# A minibinder against a Spongiactinospora N-acetyltransferase domain

The target is an N-acetyltransferase domain-containing protein from Spongiactinospora, and the sequence used may cover just one domain of it.

Target sequence: MQIQTARAFAAWIQPSPAAPADAEIVLGVETGPGTLTGVVFAGSPISWRHDDGHTAEITCLATDGTPDADTALLNAVWQAARGRGYRRLIADTRLIRPGGAASALHAAGFRHLPGRPSRGAVWEIRTAGGGR

Starting binder, 77 residues: DLNVFAYINFGGNLVPVRGFEALAEDPEGYDEQFRRLRERFREMLEERGVSPERQERILAEFTTFFENLKEQLEAEQ

In silico complex, binder last:
């Protein structure tokens, strides 16, 4: 799958926000017969606030509602981010899918970051800090 | 059921990594599958006319990715 195909799929599923024109990591998920049912994009954080040199950010998550597609993509994108040497992966649910991603993020092992209500949309997953 | 596949950017080249989760399920075959994938990627770089010096840098990024992933899979055992 080329990035243009993944961007077209994402635009069909959720026209806004638009999928990035470029990404460090792009994953797709298909059914057994080969029907594309989801894509995820990740790379350097969009905001300097989160860019500590060890953090990746999910910048697009689009699925067609197929059961488990969100969780499969979230598990795989975290593995790919760890392969790139990232120690933390963040997702802002307002950025990727308002109101619809929290359950999948929780199931994939992300933790909701505590704080003010305006920051309550950010989730993270981390490597075990040097011990496990 | 569901099959995940990846395109990962190495030096401006999106590399298809099919069977990404299957590698995680077969640690004994991991090194052989990695060598085959790396050789296919090297051939692609050669076909694109990438200089030998740049090929070495890009393949080092590729190798580091799969070494990191292997270490993570082994730590989860």
């Amino acid at each position: 799958m080329q990035i243009q195909t993944a961007r077209a799929f994402a635009a069909w599923i959720q026209p806004s926000p638009a999928a990035p024109a470029d990404a460090e990591i792009v994953l797709g998920v298909e059914t057994g017969p080969g029907t594309l049912t989801g894509v995820v994009f990740a790379g350097s954080p969009i905001s300097w606030r989160h860019d500590d040199g060890h953090t990746a950010e999910i910048t697009c998550l689009a699925t067609d509602g197929t059961p488990d597609a969100d969780t499969a993509l979230l598990n795989a994108v975290w593995q790919a981010a760890r392969g790139r040497g990232y120690r933390r992966l963040i997702a802002d649910t307002r950025l990727i899918r308002p109101g619809g991603a929290a359950s999948a993020l929780h199931a994939a092992g992300f933790r909701h970051l505590p704080g003010r209500p305006s920051r309550g949309a950010v989730w993270e997953i981390r490597t075990a800090g040097g011990g496990r | 059921d569901l099959n995940v596949f990846a395109y990962i950017n190495f030096g401006g080249n999106l590399v298809p990594v099919r069977g990404f989760e299957a590698l995680a399920e077969d640690p004994e075959g991991y090194d052989e599958q990695f060598r085959r994938l790396r050789e296919r990627f090297r051939e692609m770089l050669e076909e694109r006319g990438v200089s030998p010096e740049r090929q070495e840098r890009i393949l080092a990024e590729f190798t580091t990715f799969f070494e990191n992933l292997k270490e993570q899979l082994e730590a989860e055992q």

The site combines the target strand from E24 to T31 with the helix from A69 to R84. The binder's first strand pairs with that strand through backbone hydrogen bonds, while its first and third helices lie against the target helix. All structures and binding effects described here are model predictions, not experimental findings. Every swap is in the binder, and each mutant is built on the best design so far.

## The paired strands and the target helix

The bottom line on D1→N, L14→Y and Q72→Y is improved predicted binding, and all three are carried forward. On the binder's second strand, Y14 keeps leucine's contact with target I3 and adds hydrogen bonds to target D22 and the A23 backbone. On the third helix, Y72 still rests on target R82, but also meets Q79 and hydrogen-bonds to W78. Position 1 keeps its backbone bond to target G32. The tyrosines, which pair a broad ring with a hydroxyl, are plausible contributors.

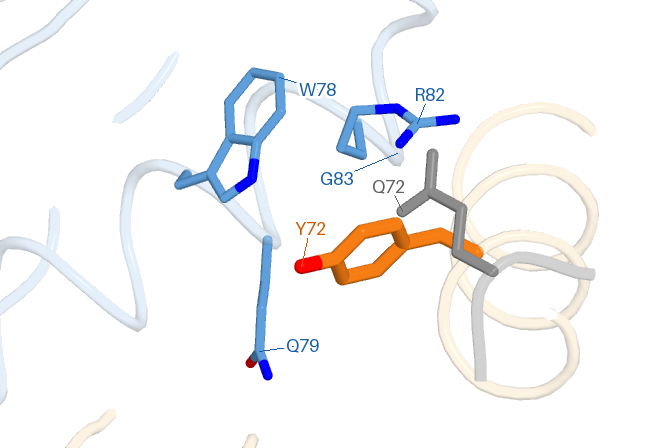
Q72→Y is shown near target W78, Q79 and R82, with the old side chain gray, the new one orange and target residues blue. Dashes in these pictures mark polar contacts in a single prediction; the discussion ignores those that don't recur across predictions.

The V4→I, F65→L mutant is predicted to bind far less tightly than the best design so far and is dropped. It yields no reliable complex. Before the swaps, binder V4 sits among target L27, V29, A72 and A76, and binder F65 covers A80, G83 and R84 at the helix end. Isoleucine adds bulk and leucine removes a flat ring, but this mutant cannot separate their effects.

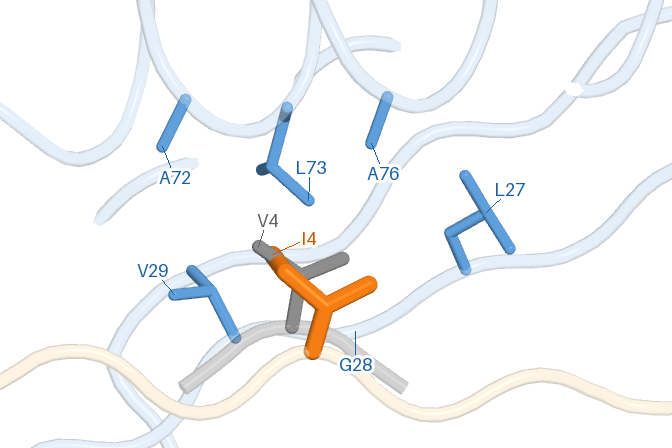
V4→I is shown among target L27, V29, A72 and A76.

With N9→T and L73→Q in place, the binder is expected to bind worse, so neither is kept. Binder N9, on the first strand, hydrogen-bonds to target D22 and both pairs with and lies against E24. Threonine retains only the backbone bond to target R84, perhaps because its short, branched side chain fits poorly here. Binder position 73 only grazes target Q79 either way.

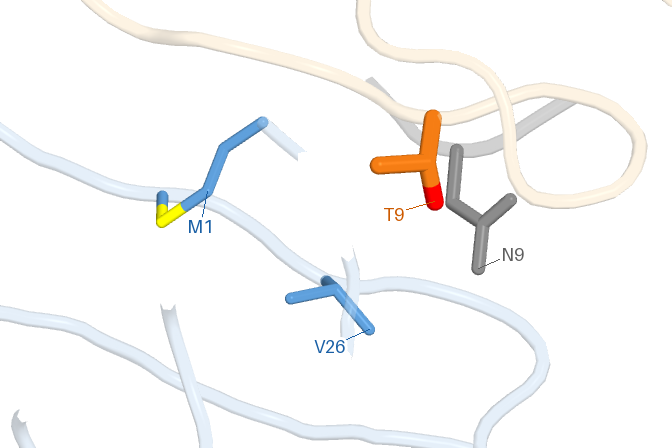
N9→T is shown near target M1 and V26, with the old binder laid onto the new pose.

Versus the best design so far, N9→Q with F65→H binds far worse in the model and is discarded. No dependable pose emerges. Glutamine lengthens the side chain beside target D22 and E24, while histidine puts a smaller, more polar ring where phenylalanine covers target A80 and G83. Either could disturb the fit.

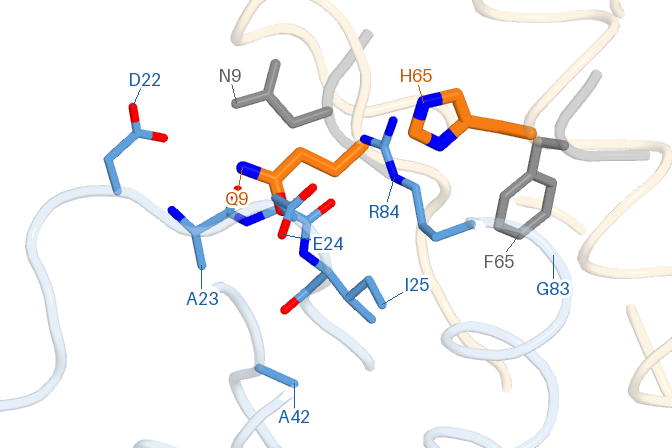
N9→Q and F65→H are laid onto the earlier design's pose, near target D22, E24, G83 and R84.

In the L2→T, I8→K mutant, the predicted association is far weaker, and the swaps are set aside. The model cannot place this binder with confidence. Binder L2, just before the first strand, had rested on target V29, D68 and A69, and binder I8 on target I25. Making both polar probably sacrifices hydrophobic packing at opposite ends of the strand.

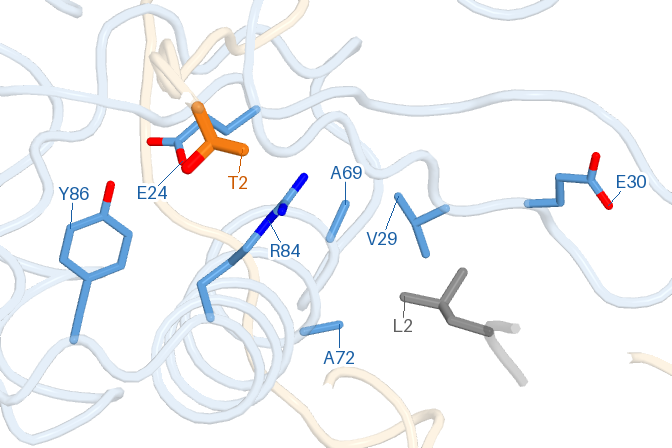
L2→T is laid onto the earlier design's pose, near target V29, A69 and A72.

## The middle of the strand and its flanks

For V4→I with F5→I, the result is improved predicted binding, and both are adopted. Binder I4 stays against target V29, A72 and A76, though it loses L27. Binder I5 keeps the backbone bond to target G28 and the contact with E30, giving up phenylalanine's contacts with V29 and L36. The contacts do not explain the gain, although isoleucine's preference for strands may help. Since I4 is tolerated here, suspicion for the earlier loss shifts toward F65→L.

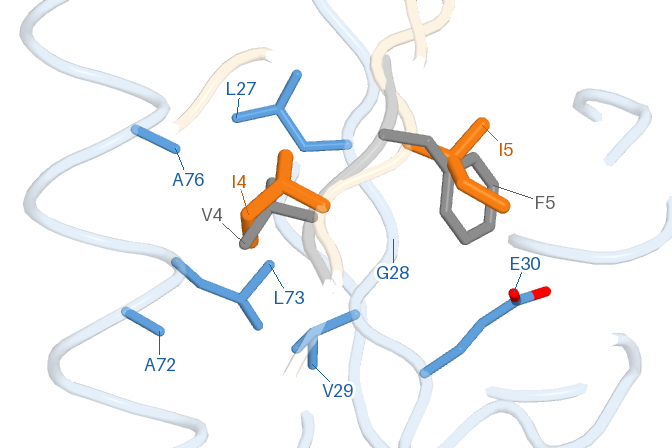
F5→I and V4→I are shown beside target L27 to E30, A72 and A76.

The N3→R, A75→E mutant is predicted to bind less tightly than the best design so far and is not retained. Binder position 3 keeps its backbone bond to target E30. On the third helix, E75 forms a salt bridge with target R82, where alanine had no lasting contact. These contacts leave the decline unexplained, and show that an added salt bridge need not mean a better design.

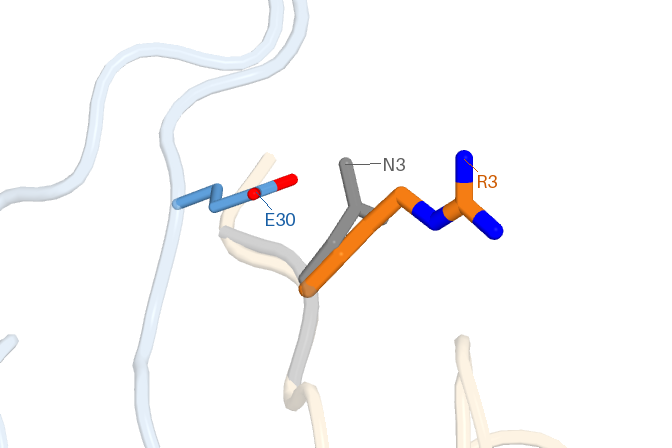
N3→R is shown beside target E30.

With L2→D and R18→L, the binder is expected to bind far worse, and both are rejected. Binder D2 still touches target V29 but loses T31 and D68, and its negative charge may be unwelcome near D68. In a binder loop, L18 makes no lasting contact where arginine formed a salt bridge with target E30. Either loss could matter.

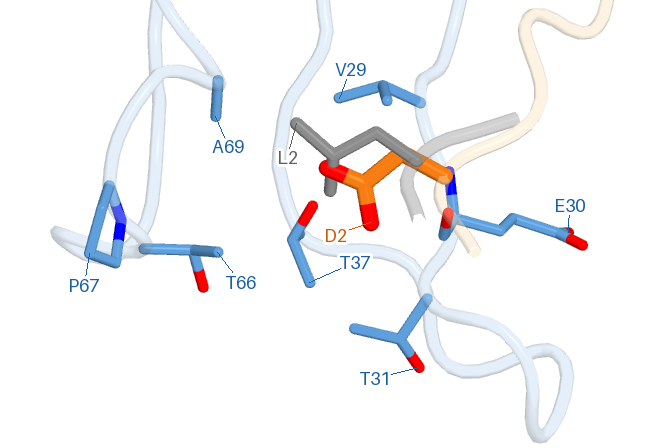
L2→D is shown near target V29, E30, T31 and A69.

## The second strand and the binder helices

Against the best design so far, Y14→A with L69→I and L73→T gives far poorer predicted binding and goes no further. Binder A14 reaches neither target I3 nor the A23 backbone. On the third helix, position 69 shifts from target Q79 to G83, and position 73 loses its faint touch on Q79. Binder N9 also loses its packing against target E24, and Y72 against Q79. The missing tyrosine is a likely cause, though two branched residues could also unsettle the helix.

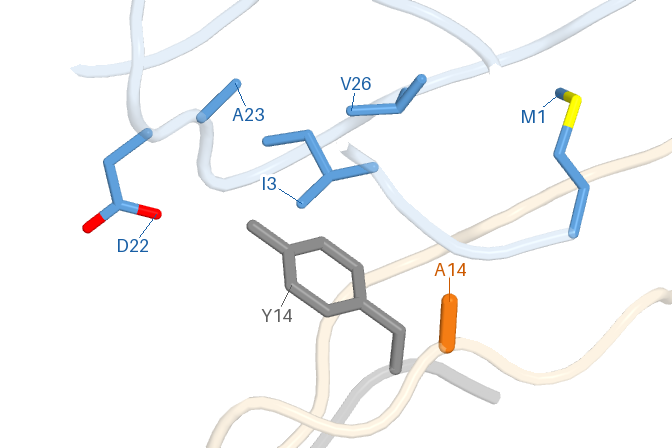
Y14→A is shown near target I3, D22 and A23.

In the L69→Y, Y72→L mutant, modelled binding is far weaker, so the pair is abandoned. No trustworthy complex is obtained. Leucine at 72 cannot make tyrosine's hydrogen bond to target W78, and tyrosine at 69 may crowd target Q79, where leucine had fitted. Moving the ring one helical turn apparently does not preserve its role.

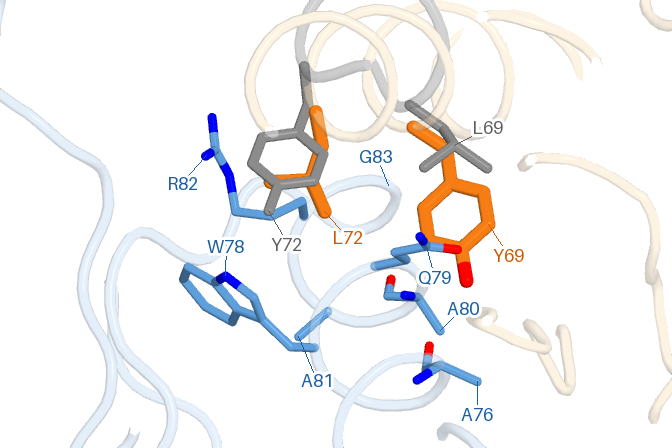
Y72→L and L69→Y are laid onto the earlier design's pose, near target W78, Q79 and R82.

The outcome of N3→K with F20→Y is much poorer predicted binding, and neither survives. Binder K3 keeps the backbone bond to target E30, and Y20, on the first helix, meets target Q79 and A80 as phenylalanine did. Elsewhere, binder Y72 loses its bond to target W78, while binder N1 and I8 regain contacts with target G32 and I25. These shifts hardly explain so large a drop, although partly burying the new hydroxyl could be costly.

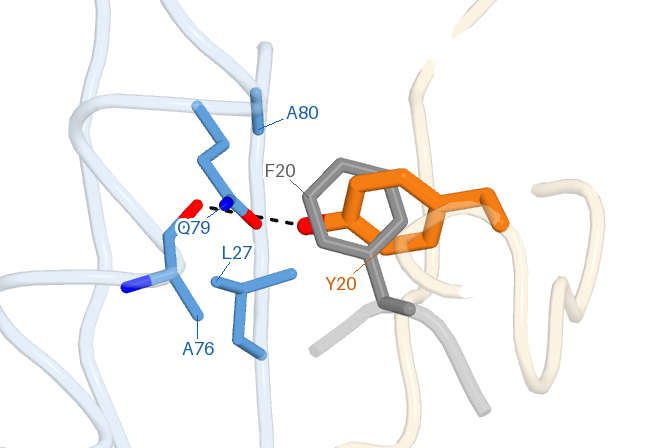
F20→Y is shown near target L27, A76, Q79 and A80.

## The strand ends and the interface rim

The Y7→F, F65→L mutant is predicted to bind far less tightly and is discarded. Its position on the target is unresolved. Binder Y7 pairs with target V26 through its backbone, which phenylalanine could also do despite lacking the hydroxyl. The recurrence of F65→L suggests that the ring over target A80, G83 and R84 matters, though that swap is never tested alone.

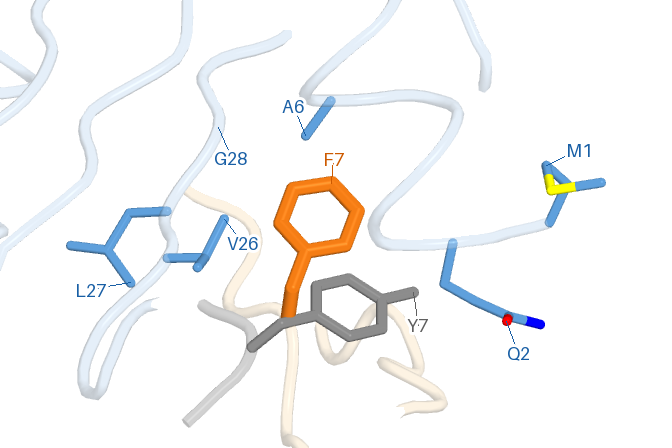
Y7→F is laid onto the earlier design's pose, near target M1, Q2 and V26.

With L2→F and Y7→N, the binder is expected to bind far worse, and both are dropped. Binder F2 keeps leucine's contacts with target V29, T31 and D68 and extends to T66, A69 and A72. Binder N7 keeps the pairing with target V26 and hydrogen-bonds to the M1 backbone. The added contacts do not account for the loss, but asparagine's low strand propensity or crowding at position 2 might.

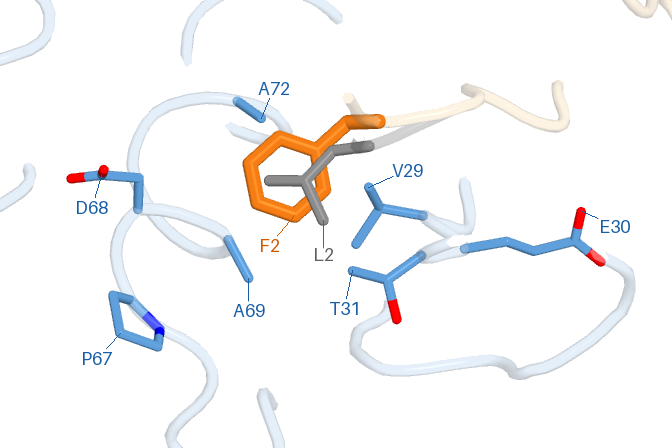
L2→F is shown near target V29, T31, D68, A69 and A72.

Versus the best design so far, N1→H with T64→E binds better in the model, and both are carried forward. Before and after, binder position 1 only brushes target E30 and T31, and position 64, on the third helix, only brushes target G83. Binder Y72 loses its contact with target Q79. Nothing here explains the gain, although glutamate suits a helix better than threonine does.

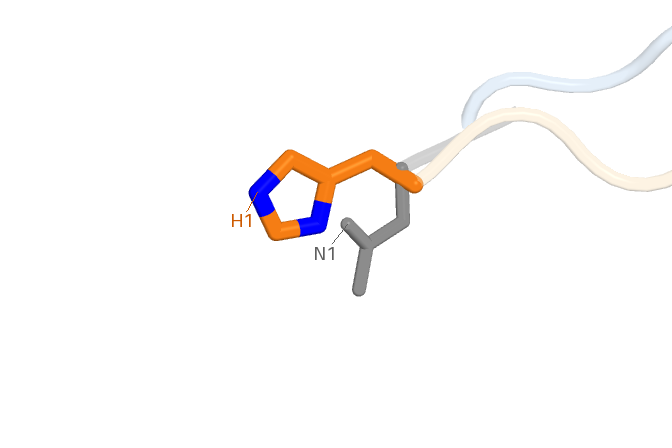
N1→H is shown with no target residue close enough to be drawn.

In the L2→V, I5→V, E61→F mutant, the predicted association is far weaker, and none of the swaps is kept. No convincing pose is found. The valines shorten side chains that lay against target V29, T31 and D68 (position 2) and E30 (position 5). Phenylalanine removes the salt bridge between binder E61, on the third helix, and target R84. Any of these could contribute.

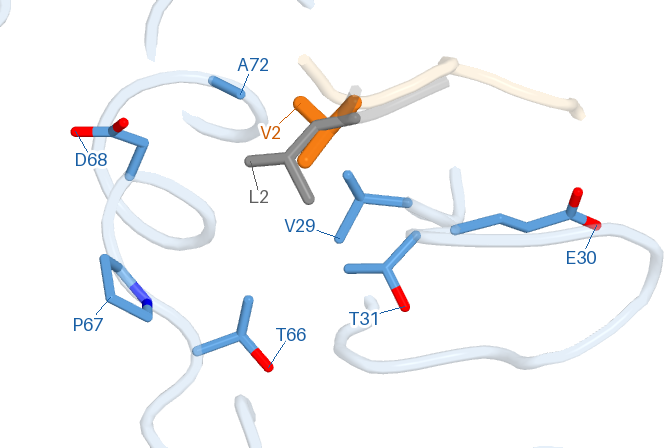
L2→V is laid out near target V29, T31 and D68.

The bottom line on N3→R with P27→L is improved predicted binding, and both are retained. Binder R3 keeps the backbone bond to target E30, and binder position 27 stays clear of the target. Binder Y7 loses its contacts with target M1. The interface offers no clear explanation, but replacing proline may steady the binder's second helix. Because N3→R also appears in a poorer mutant, it cannot be credited on its own.

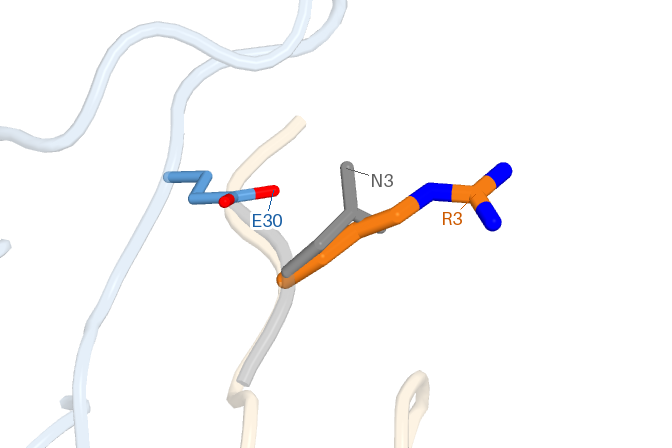
N3→R is shown next to target E30.

## The complete interface

This last mutant is the best design overall, with a confidently modelled interface and far better predicted binding than the start. It differs from the start at H1, R3, I4, I5, Y14, L27, E64 and Y72.

Final binder: HLRIIAYINFGGNYVPVRGFEALAEDLEGYDEQFRRLRERFREMLEERGVSPERQERILAEFTEFFENLKEYLEAEQ

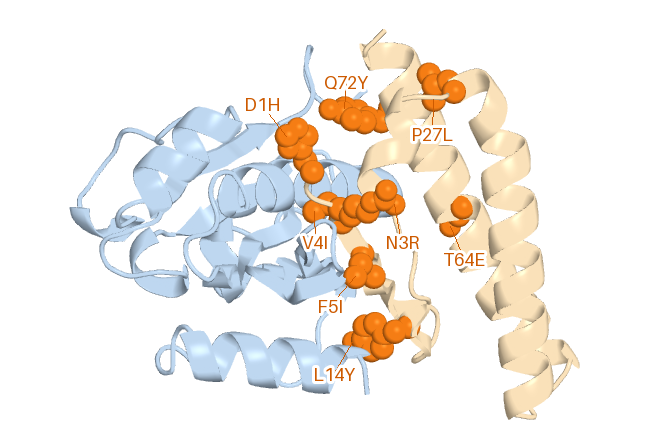
The final complex shows the target in pale blue, the binder in pale orange and the side chains that differ from the start as orange spheres.

Because swaps always come in groups, individual preferences remain inferences. The predictions favor a binder strand whose positions 3, 5, 7 and 9 pair with target E30, G28, V26 and E24. Along it, they favor leucine at 2 against target V29, isoleucine at 4 between the target strand and helix, isoleucine at 5, tyrosine at 7 and asparagine at 9. Nearby, binder Y14 reaches target I3 and A23, and binder R18 pairs with target E30.

Against the target helix, the predictions favor phenylalanine at binder 20 and 65 over target A80, leucine at 69 against Q79, and tyrosine at 72 to lie on R82 and hydrogen-bond to W78. Binder N68, which bonds to the target G83 backbone, is present throughout but untested.

The changes to avoid are smaller, charged or bulkier residues at binder position 2, replacement of N9, loss of the rings at 7, 14, 65 or 72, and possibly a hydroxyl at 20. Each occurs only in mutants with poorer predicted binding, and extra contacts or a new salt bridge are no guarantee of a gain.